Designing a minibinder for the NYN domain-containing protein of Limisphaerales bacterium

Target sequence: MNYVRILIDGYSLLHAWPELCGSNPPHSEAARDALLKMMRLYHDVAGIPVTIFYDGAGAFPETAPDSTAEVEIIYSSACQTADQLIERTALRLTKFGEVAVVTDDEVESSLVRGFGCYTFSCAMFIEQVLTAVGQMRDRINQMRSTQKEQFGQKLLPNE

Starting binder sequence: DDDDANALIEKLRKKFRKKYKKYADELEDAKKKKKSKKAIDILEFLLALFTAGKKEISKLYKEGKDNNKGKSPVKLLKKIADRAEKYLKDFEKN

Predicted structure:
């Protein structure tokens, strides 16, 4: 399925992804940075734009400094939860094509499916990301092996 | 209790149907009177929210006739209704 955008409940995904967080708590800046890096890699391989939503505390929703059009990072406000912002954004985007929402929240999932969106559990989405990234790594390793074989006669005597 | 769960589901079905009709009528009136885009967008979102809630209630009503599922669907349905009420309160403040 080729979505116009995937909307991600950032802390739900981080909580479900201890391998990505490592020793960092899911609500930490380090965990958020790891997710951003992984979503940039996912976009490079799948070509699907994503938006990661986190709860914020400011007066207005804010776009993070490291946000790009292809991998957006949006913090909600003190008056509006990330769930509310995801639900409104999901409805708005449906007029442009197919939208997917990544969440483990049953209410959010039920409502956005009612809007006509597709949903992933966090576990299903993690599997999809790791599969896509792994397939690209295999293709890159094939290219490196072919290139190394092409020049191996010159400099690699123990091949 | 299954009887209590079925009564709550039917009460919420009636409430959602009433709200759907109210906001569908208000949306049509707002479009005819060329109200602001912000007001129309909020009414469209509220209508979509109650439509989604109505669909979910219909699913849970069918599944709620099965053993032990009535309690879990009732909790989810209450949470959906609370989410819709919060959006409505935010709309009425503006």
């Amino acid at each position: 399925m080729n979505y116009v955008r995937i909307l991600i409940d950032g802390y739900s995904l981080l909580h479900a992804w201890p391998e990505l967080c490592g020793s960092n708590p899911p609500h930490s800046e380090a965990a958020r940075d790891a997710l951003l890096k992984m979503m940039r890699l996912y976009h490079d391989v799948a070509g699907i734009p994503v938006t990661i939503f986190y709860d914020g505390a400011g007066a207005f929703p804010e776009t993070a400094p490291d946000s790009t059009a292809e991998v957006e990072i949006i913090y909600s406000s003190a008056c509006q939860t990330a769930d509310q912002l995801i639900e409104r954004t999901a409805l708005r985007l449906t007029k442009f094509g197919e939208v997917a929402v990544v969440t483990d929240d049953e209410v959010e999932s039920s409502l956005v499916r009612g809007f006509g969106c597709y949903t992933f559990s966090c576990a299903m989405f993690i599997e999809q990301v790791l599969t896509a990234v792994g397939q690209m790594r295999d293709r890159i390793n094939q290219m490196r092996s072919t290139q190394k074989e092409q020049f191996g006669q010159k400099l690699l005597p123990n091949e | 209790d299954d009887d209590d769960a079925n009564a709550l589901i039917e009460k919420l079905r009636k409430k959602f149907r009433k709200k759907y009709k109210k906001y569908a009528d208000e949306l049509e009136d707002a479009k005819k009177k060329k109200k602001s885009k912000k007001a129309i967008d909020i009414l469209e979102f509220l209508l979509a929210l109650f439509t989604a809630g109505k669909k979910e209630i219909s699913k849970l009503y069918k599944e709620g006739k099965d053993n032990n599922k009535g309690k879990s669907p009732v909790k989810l349905l209450k949470k959906i209704a609370d989410r819709a009420e919060k959006y409505l309160k935010d709309f009425e403040k503006n």

The structures and binding effects described here may be plausible, but all are computed and none is measured.

Each trial alters the parent sequence, meaning the best design so far. Does I42D leave the binder better or worse at binding the target? Far better, the prediction says. Ile42, on the binder's second helix, only grazes the target's Arg88, whereas Asp42 forms a salt bridge with it. A carboxylate suits this positive neighbor, which probably explains the gain, even though the binder's Ile80 loosens against the target's Val107. The parent sequence now carries I42D.

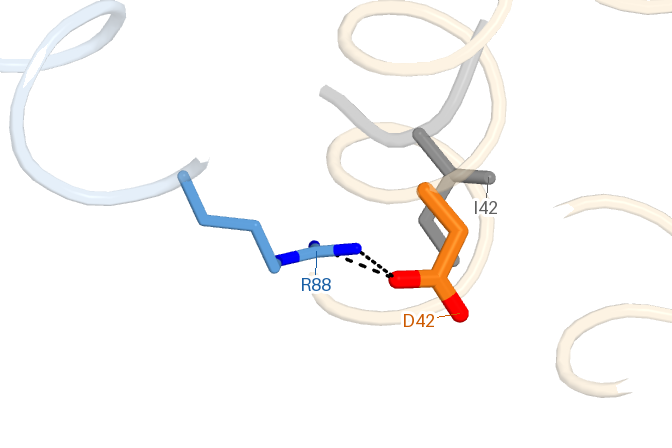
I42D beside the target's Arg88, with the old side chain gray, the new one orange and the target's residues blue. These views use one predicted model apiece and draw its polar contacts as dashes; the text counts only contacts that most of the models share.

How would K71Q/I80V change the interaction with the target? It is predicted to weaken it. Binder position 71, in a loop, has no stable contact as lysine or glutamine. On the third helix, Ile80 brushes the target's Val107, Ser110 and Leu111, while the smaller Val80 rests against Val107 alone. The contacts offer no clear explanation, and both substitutions are dropped.

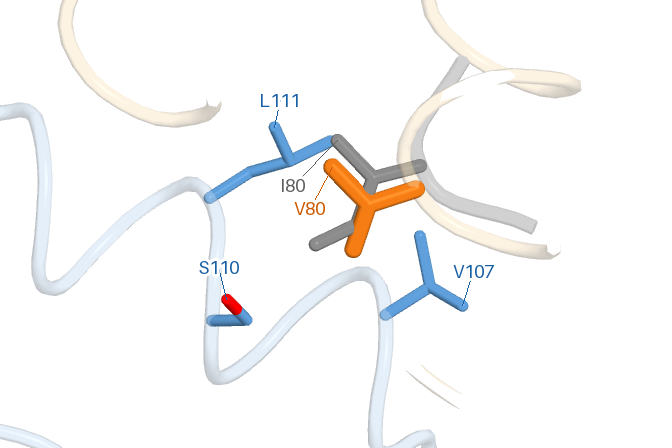
I80V with the target's Val107, Ser110 and Leu111.

Is the K79E/I80V variant worse at binding than the parent sequence? Yes, it is predicted to be far worse. Binder residue 79 lies against the target's Val107 as either lysine or glutamate, and Val80 only skims Val107 and Leu111. Glutamate may be unwelcome near the target's acidic Asp105 and Glu106, but its effect cannot be separated from that of Val80. Neither is kept.

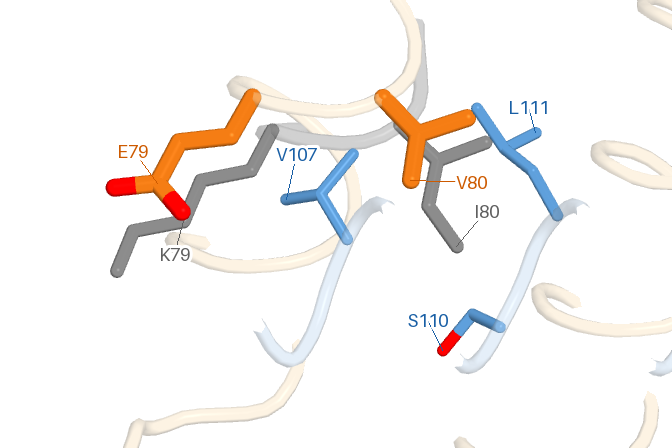
K79E/I80V with the target's Val107, Ser110 and Leu111.

If K79R were the only difference from the parent sequence, would binding remain the same? Yes, the predicted binding is about equal. The binder's Arg79 keeps the lysine's contact with the target's Val107 and adds a salt bridge to Glu106. An extra ion pair need not bring a gain, perhaps because water competes for both charges. Lys79 stays.

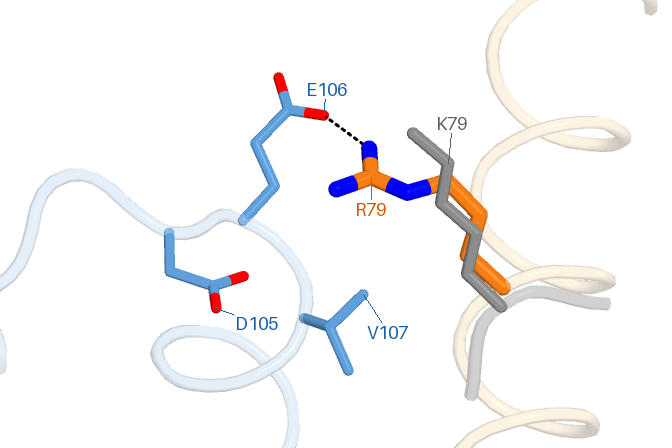
K79R with the target's Asp105, Glu106 and Val107.

With D41H/D42T, does the binder hold the target better or worse? Far worse, by prediction. In the parent sequence, the binder's Asp41 lightly touches the target's Arg88 and Asp42 forms the salt bridge to it. The variant cannot be placed reliably on the target, so its contacts are unknown. Removing both negative charges beside that arginine is a plausible cause, and the aspartates remain.

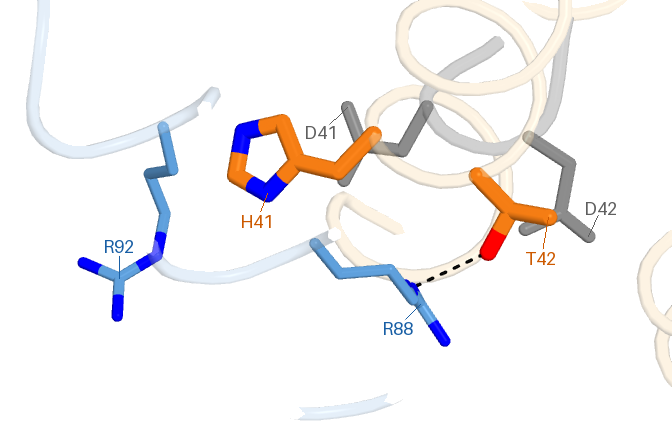
D41H/D42T with the target's Arg88 and Arg92.

What would F45H/I80L do to the interaction? It is expected to weaken it greatly. Phe45, on the binder's second helix, lies against the target's Glu87, Arg88 and Phe115, while Ile80 has only light contacts around Val107. No dependable bound arrangement emerges for the variant. The smaller, more polar histidine may cover that surface poorly, though Leu80 could share the blame. The pair is discarded.

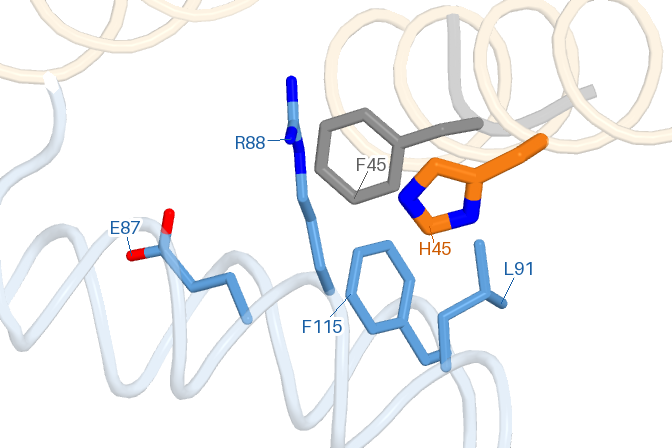
F45H with the target's Glu87, Arg88, Leu91 and Phe115.

Does the D42T/I80L variant bind less well than the parent sequence? Yes, its computed binding is worse. The binder's Thr42 offers the target's Arg88 a hydrogen bond in place of the salt bridge, and Leu80 settles against the target's Leu111. A neutral hydroxyl is probably a poorer partner for arginine than a carboxylate, although the two substitutions are not separated here. Neither is adopted.

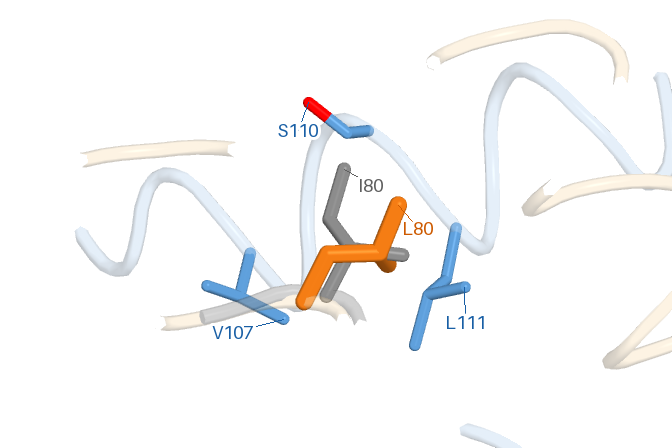
I80L with the target's Val107, Ser110 and Leu111.

With D42P/E56D as the only changes, would binding stay the same? No, it is predicted to fall sharply. The binder's Asp42 pairs with the target's Arg88, and Glu56, farther along the second helix, rests on the target's Ser110. The variant's placement is uncertain. Proline removes the charge and tends to disrupt helices, while aspartate shortens the reach of position 56, so either could matter. The parent sequence stands.

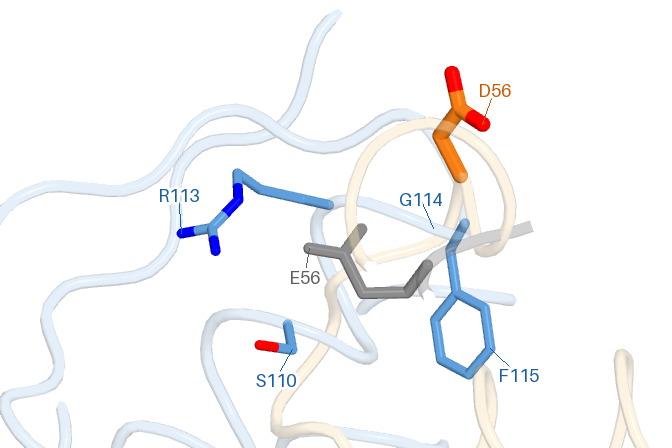
E56D, with the variant laid onto the earlier design's pose, beside the target's Ser110, Arg113, Gly114 and Phe115.

Is binding better or worse with R83M/D90N? It is modelled as far worse. Arg83, on the binder's third helix, forms salt bridges with the target's Glu87 and Asp105 and leans on Val107. Met83 lies against Val107 and Leu111 but has no charge to offer. The binder's Asp90 also hydrogen-bonds to the target's Gln84, which Asn90 scarcely reaches. These lost polar contacts probably outweigh the added nonpolar one, and both substitutions are set aside.

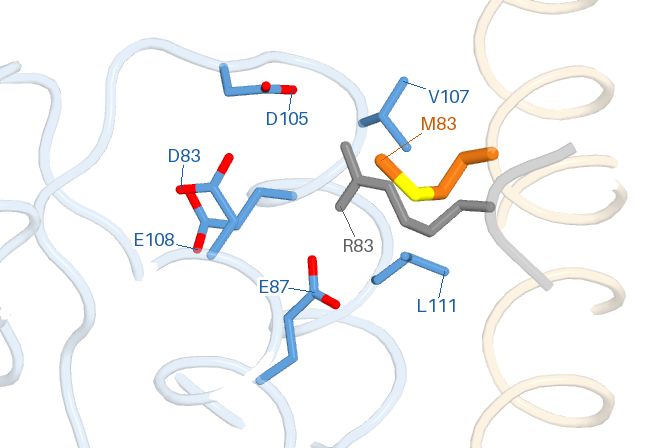
R83M with the target's Asp83, Glu87, Asp105, Val107, Glu108 and Leu111.

How would A52G affect the interaction? The prediction is that it weakens. Ala52, on the binder's second helix, fits against the target's Gly114 and Phe115, whereas Gly52 retains only a faint touch on Gly114. The binder's Ile80 regains its packing against the target's Val107, evidently without compensating. The methyl group seems to fill useful space, and glycine also favors helices less. Ala52 stays.

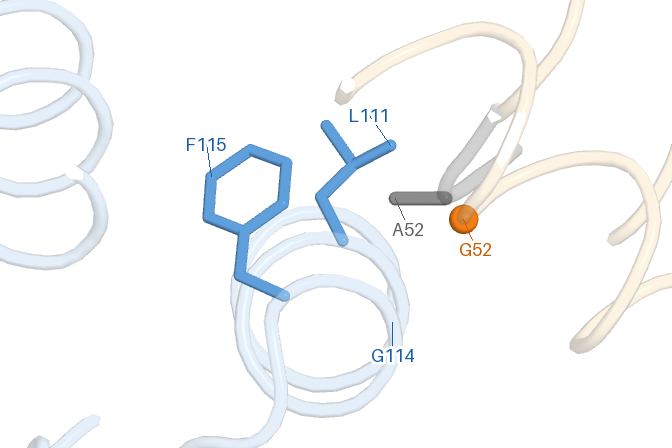
A52G with the target's Leu111, Gly114 and Phe115.

Is the Y87W variant a poorer binder than the parent sequence? Yes, it is predicted to be poorer. Tyr87, on the binder's third helix, lies against the target's Gln84 and hydrogen-bonds to the target's Glu87. Trp87 does both and also reaches Arg88, while the binder's Arg83 gains a salt bridge to the target's Asp83. These added contacts leave the decline unexplained, and tryptophan is not retained.

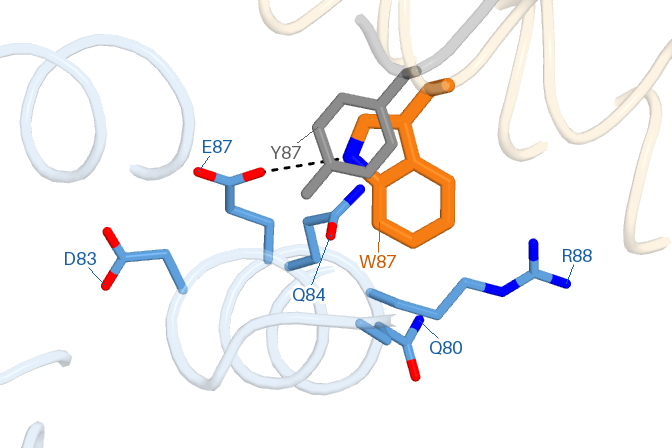
Y87W with the target's Gln80, Asp83, Gln84, Glu87 and Arg88.

If only F45Q/K71R were introduced, would binding be unchanged? No, a large decrease is predicted. The variant finds no convincing position on the target. The binder's Lys71 has no lasting contact in the parent sequence, so suspicion falls on losing the Phe45 ring from the target's Glu87, Arg88 and Phe115. This echoes the histidine variant, though neither isolates position 45. Both substitutions are left behind.

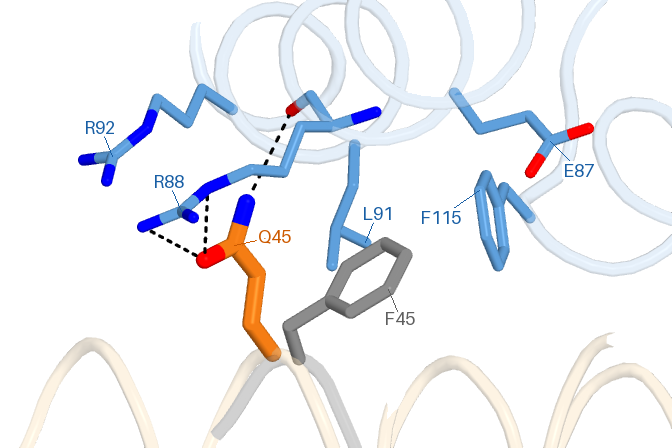
F45Q with the target's Glu87, Arg88, Leu91, Arg92 and Phe115.

Does G53A/Y87R leave the binder gripping the target better or worse? Better, according to the prediction. On the binder's second helix, Ala53 just reaches the target's Leu111, where glycine had no steady contact. The binder's Arg87 still lies against the target's Gln84 and turns the hydrogen bond with Glu87 into a salt bridge. Elsewhere, the binder's Glu56, Ile80 and Arg83 engage the target's Gly114, Ser110 and Glu108 respectively, while Phe45 loses the target's Phe115. A steadier helix and better charge pairing may both contribute, and both substitutions enter the parent sequence.

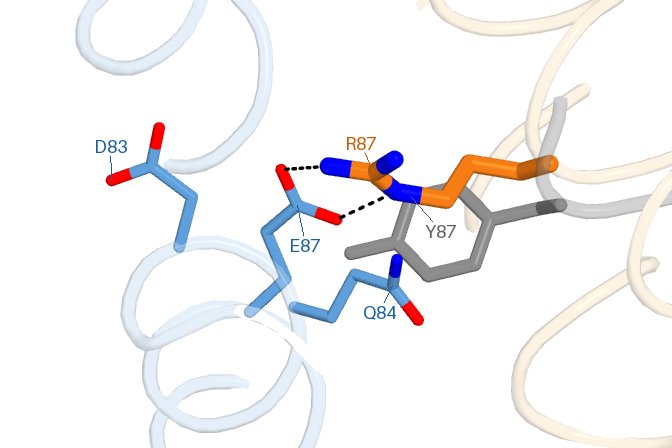
Y87R with the target's Asp83, Gln84 and Glu87.

How would I80N alter the interaction? It is predicted to weaken it severely. The binder's Ile80 now sits against the target's Val107 and Ser110, and with asparagine there the complex cannot be modelled with confidence. This lone substitution suggests that the site needs a nonpolar side chain, since an amide is costly to bury without hydrogen-bond partners. Ile80 stays.

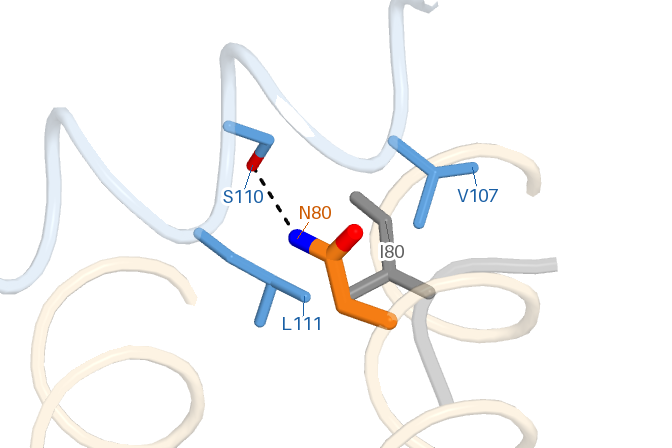
I80N with the target's Val107, Ser110 and Leu111.

Is the A52E/L76F variant worse at binding? Yes, far worse in the prediction. The binder's Glu52 still meets the target's Gly114 and Phe115, but brings a charge to a nonpolar spot. On the third helix, Phe76 extends the leucine's contact with the target's Glu106 to Val107 and Ser110. Meanwhile, the binder's Leu49 loses the target's Phe115, and Glu56 trades its packing on Ser110 and Gly114 for a hydrogen bond to Ser110. The bulkier residues may disturb the fit, and neither is kept.

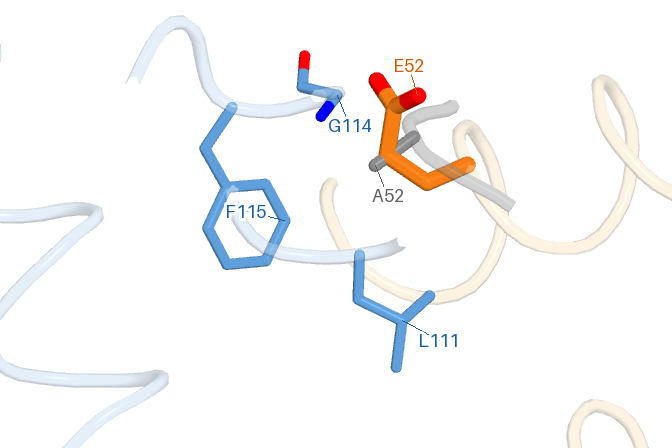
A52E with the target's Leu111, Gly114 and Phe115.

Would binding hold steady with E44I/R83L? No, it is expected to drop steeply. Glu44, on the binder's second helix, forms a salt bridge with the target's Lys95, whereas Ile44 merely brushes Leu91. The binder's Leu83 preserves the arginine's contacts with the target's Val107 and Leu111 but gives up the salt bridges to Asp105 and Glu108. Other contacts shift both ways. As with Met83, nonpolar packing appears a poor exchange for charge pairing, though both positions may contribute. The pair is dropped.

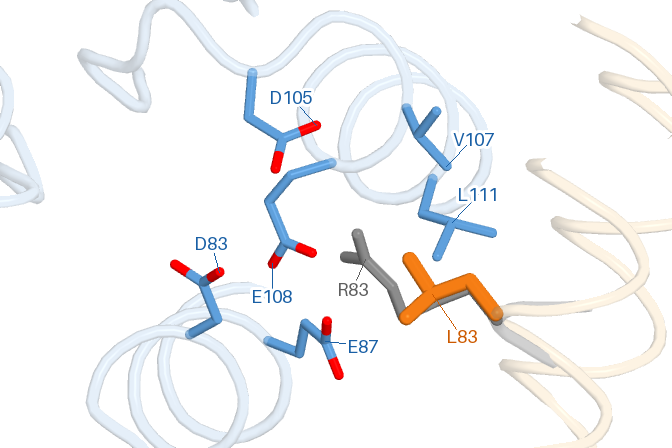
R83L with the target's Asp83, Glu87, Asp105, Val107, Glu108 and Leu111.

Does the K35A/A84V variant bind the target better or worse than the parent sequence? The computed binding is better. Binder loop position 35 has no stable target contact before or after. On the third helix, Val84 lightly touches the target's Leu111, which alanine does not steadily reach. That extra nonpolar bulk may help, but the contact is slight and neither substitution is tested alone. Both are carried forward, although the binder's Lys59 now approaches the target's like-charged Arg113.

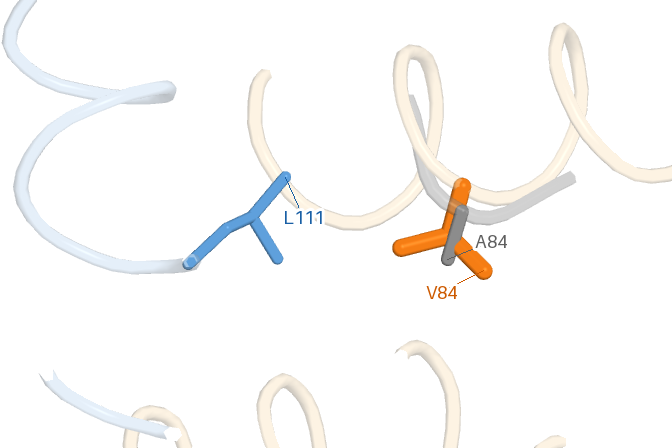
A84V with the target's Leu111.

What effect would R17D/L60H have on the interaction? It is predicted to strengthen it. Neither position 17, on the binder's first helix, nor position 60, on its second, has a steady target contact before or after. The binder's Glu56 switches from packing on the target's Ser110 to hydrogen-bonding with it, Ile80 loses its contact with Ser110, and Lys59 no longer sits close to the target's Arg113. Any benefit seems indirect, perhaps through reduced repulsion. Both substitutions join the parent sequence.

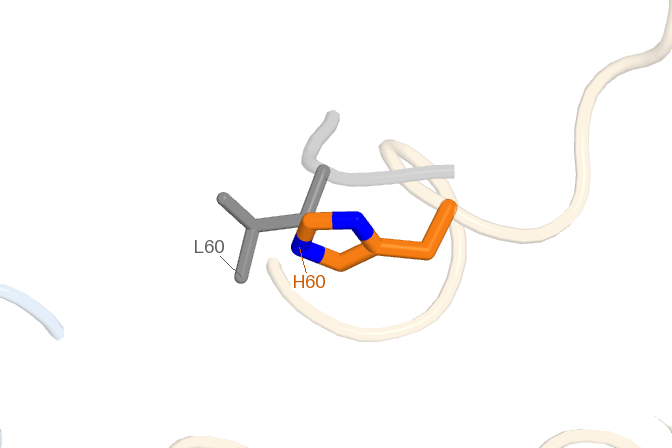
L60H, with no target residue near enough to be drawn.

The best design overall carries R17D/K35A/I42D/G53A/L60H/A84V/Y87R. It is predicted to bind far better than the starting design, and its interface is modelled with confidence.

Final binder sequence: DDDDANALIEKLRKKFDKKYKKYADELEDAKKKKASKKAIDDLEFLLALFTAAKKEISKHYKEGKDNNKGKSPVKLLKKIADRVEKRLKDFEKN

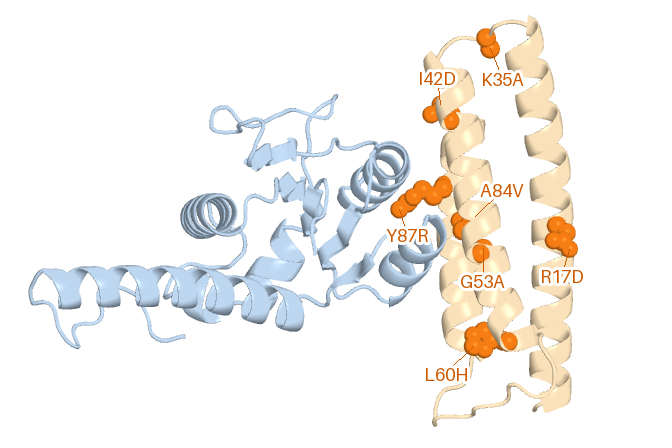
The whole final complex, with the target pale blue, the binder pale orange and the side chains that differ from the start as orange spheres.

For this target, the predictions favor a nonpolar center flanked by matched charges, presented by the binder's second and third helices. The binder's Phe45, Ala48, Leu49 and Ala52 cover the target's Leu91, Leu111, Gly114 and Phe115, while Ile80 meets the target's Val107. An aromatic ring appears to suit position 45, a small methyl group position 52, and isoleucine position 80. Ala53 and Val84 are compatible with this center, though each arrives with another substitution.

Around it, the predictions favor aspartate at binder position 42 facing the target's Arg88, the clearest single gain. They also favor the binder's Arg83 among the target's Asp83, Glu87, Asp105 and Glu108, with the binder's Arg87 also pairing with Glu87. Lysine and arginine serve about equally at binder position 79, and Glu56 supplies a hydrogen bond to the target's Ser110.

The predictions argue against glycine at binder position 52, asparagine at 80 and tryptophan at 87. Less certainly, because the evidence comes from paired substitutions, they disfavor polar residues at 45, glutamate at 52 or 79, and removing the charge at 44 or 83. They reward chemistry that matches the neighboring target surface more reliably than added contacts alone.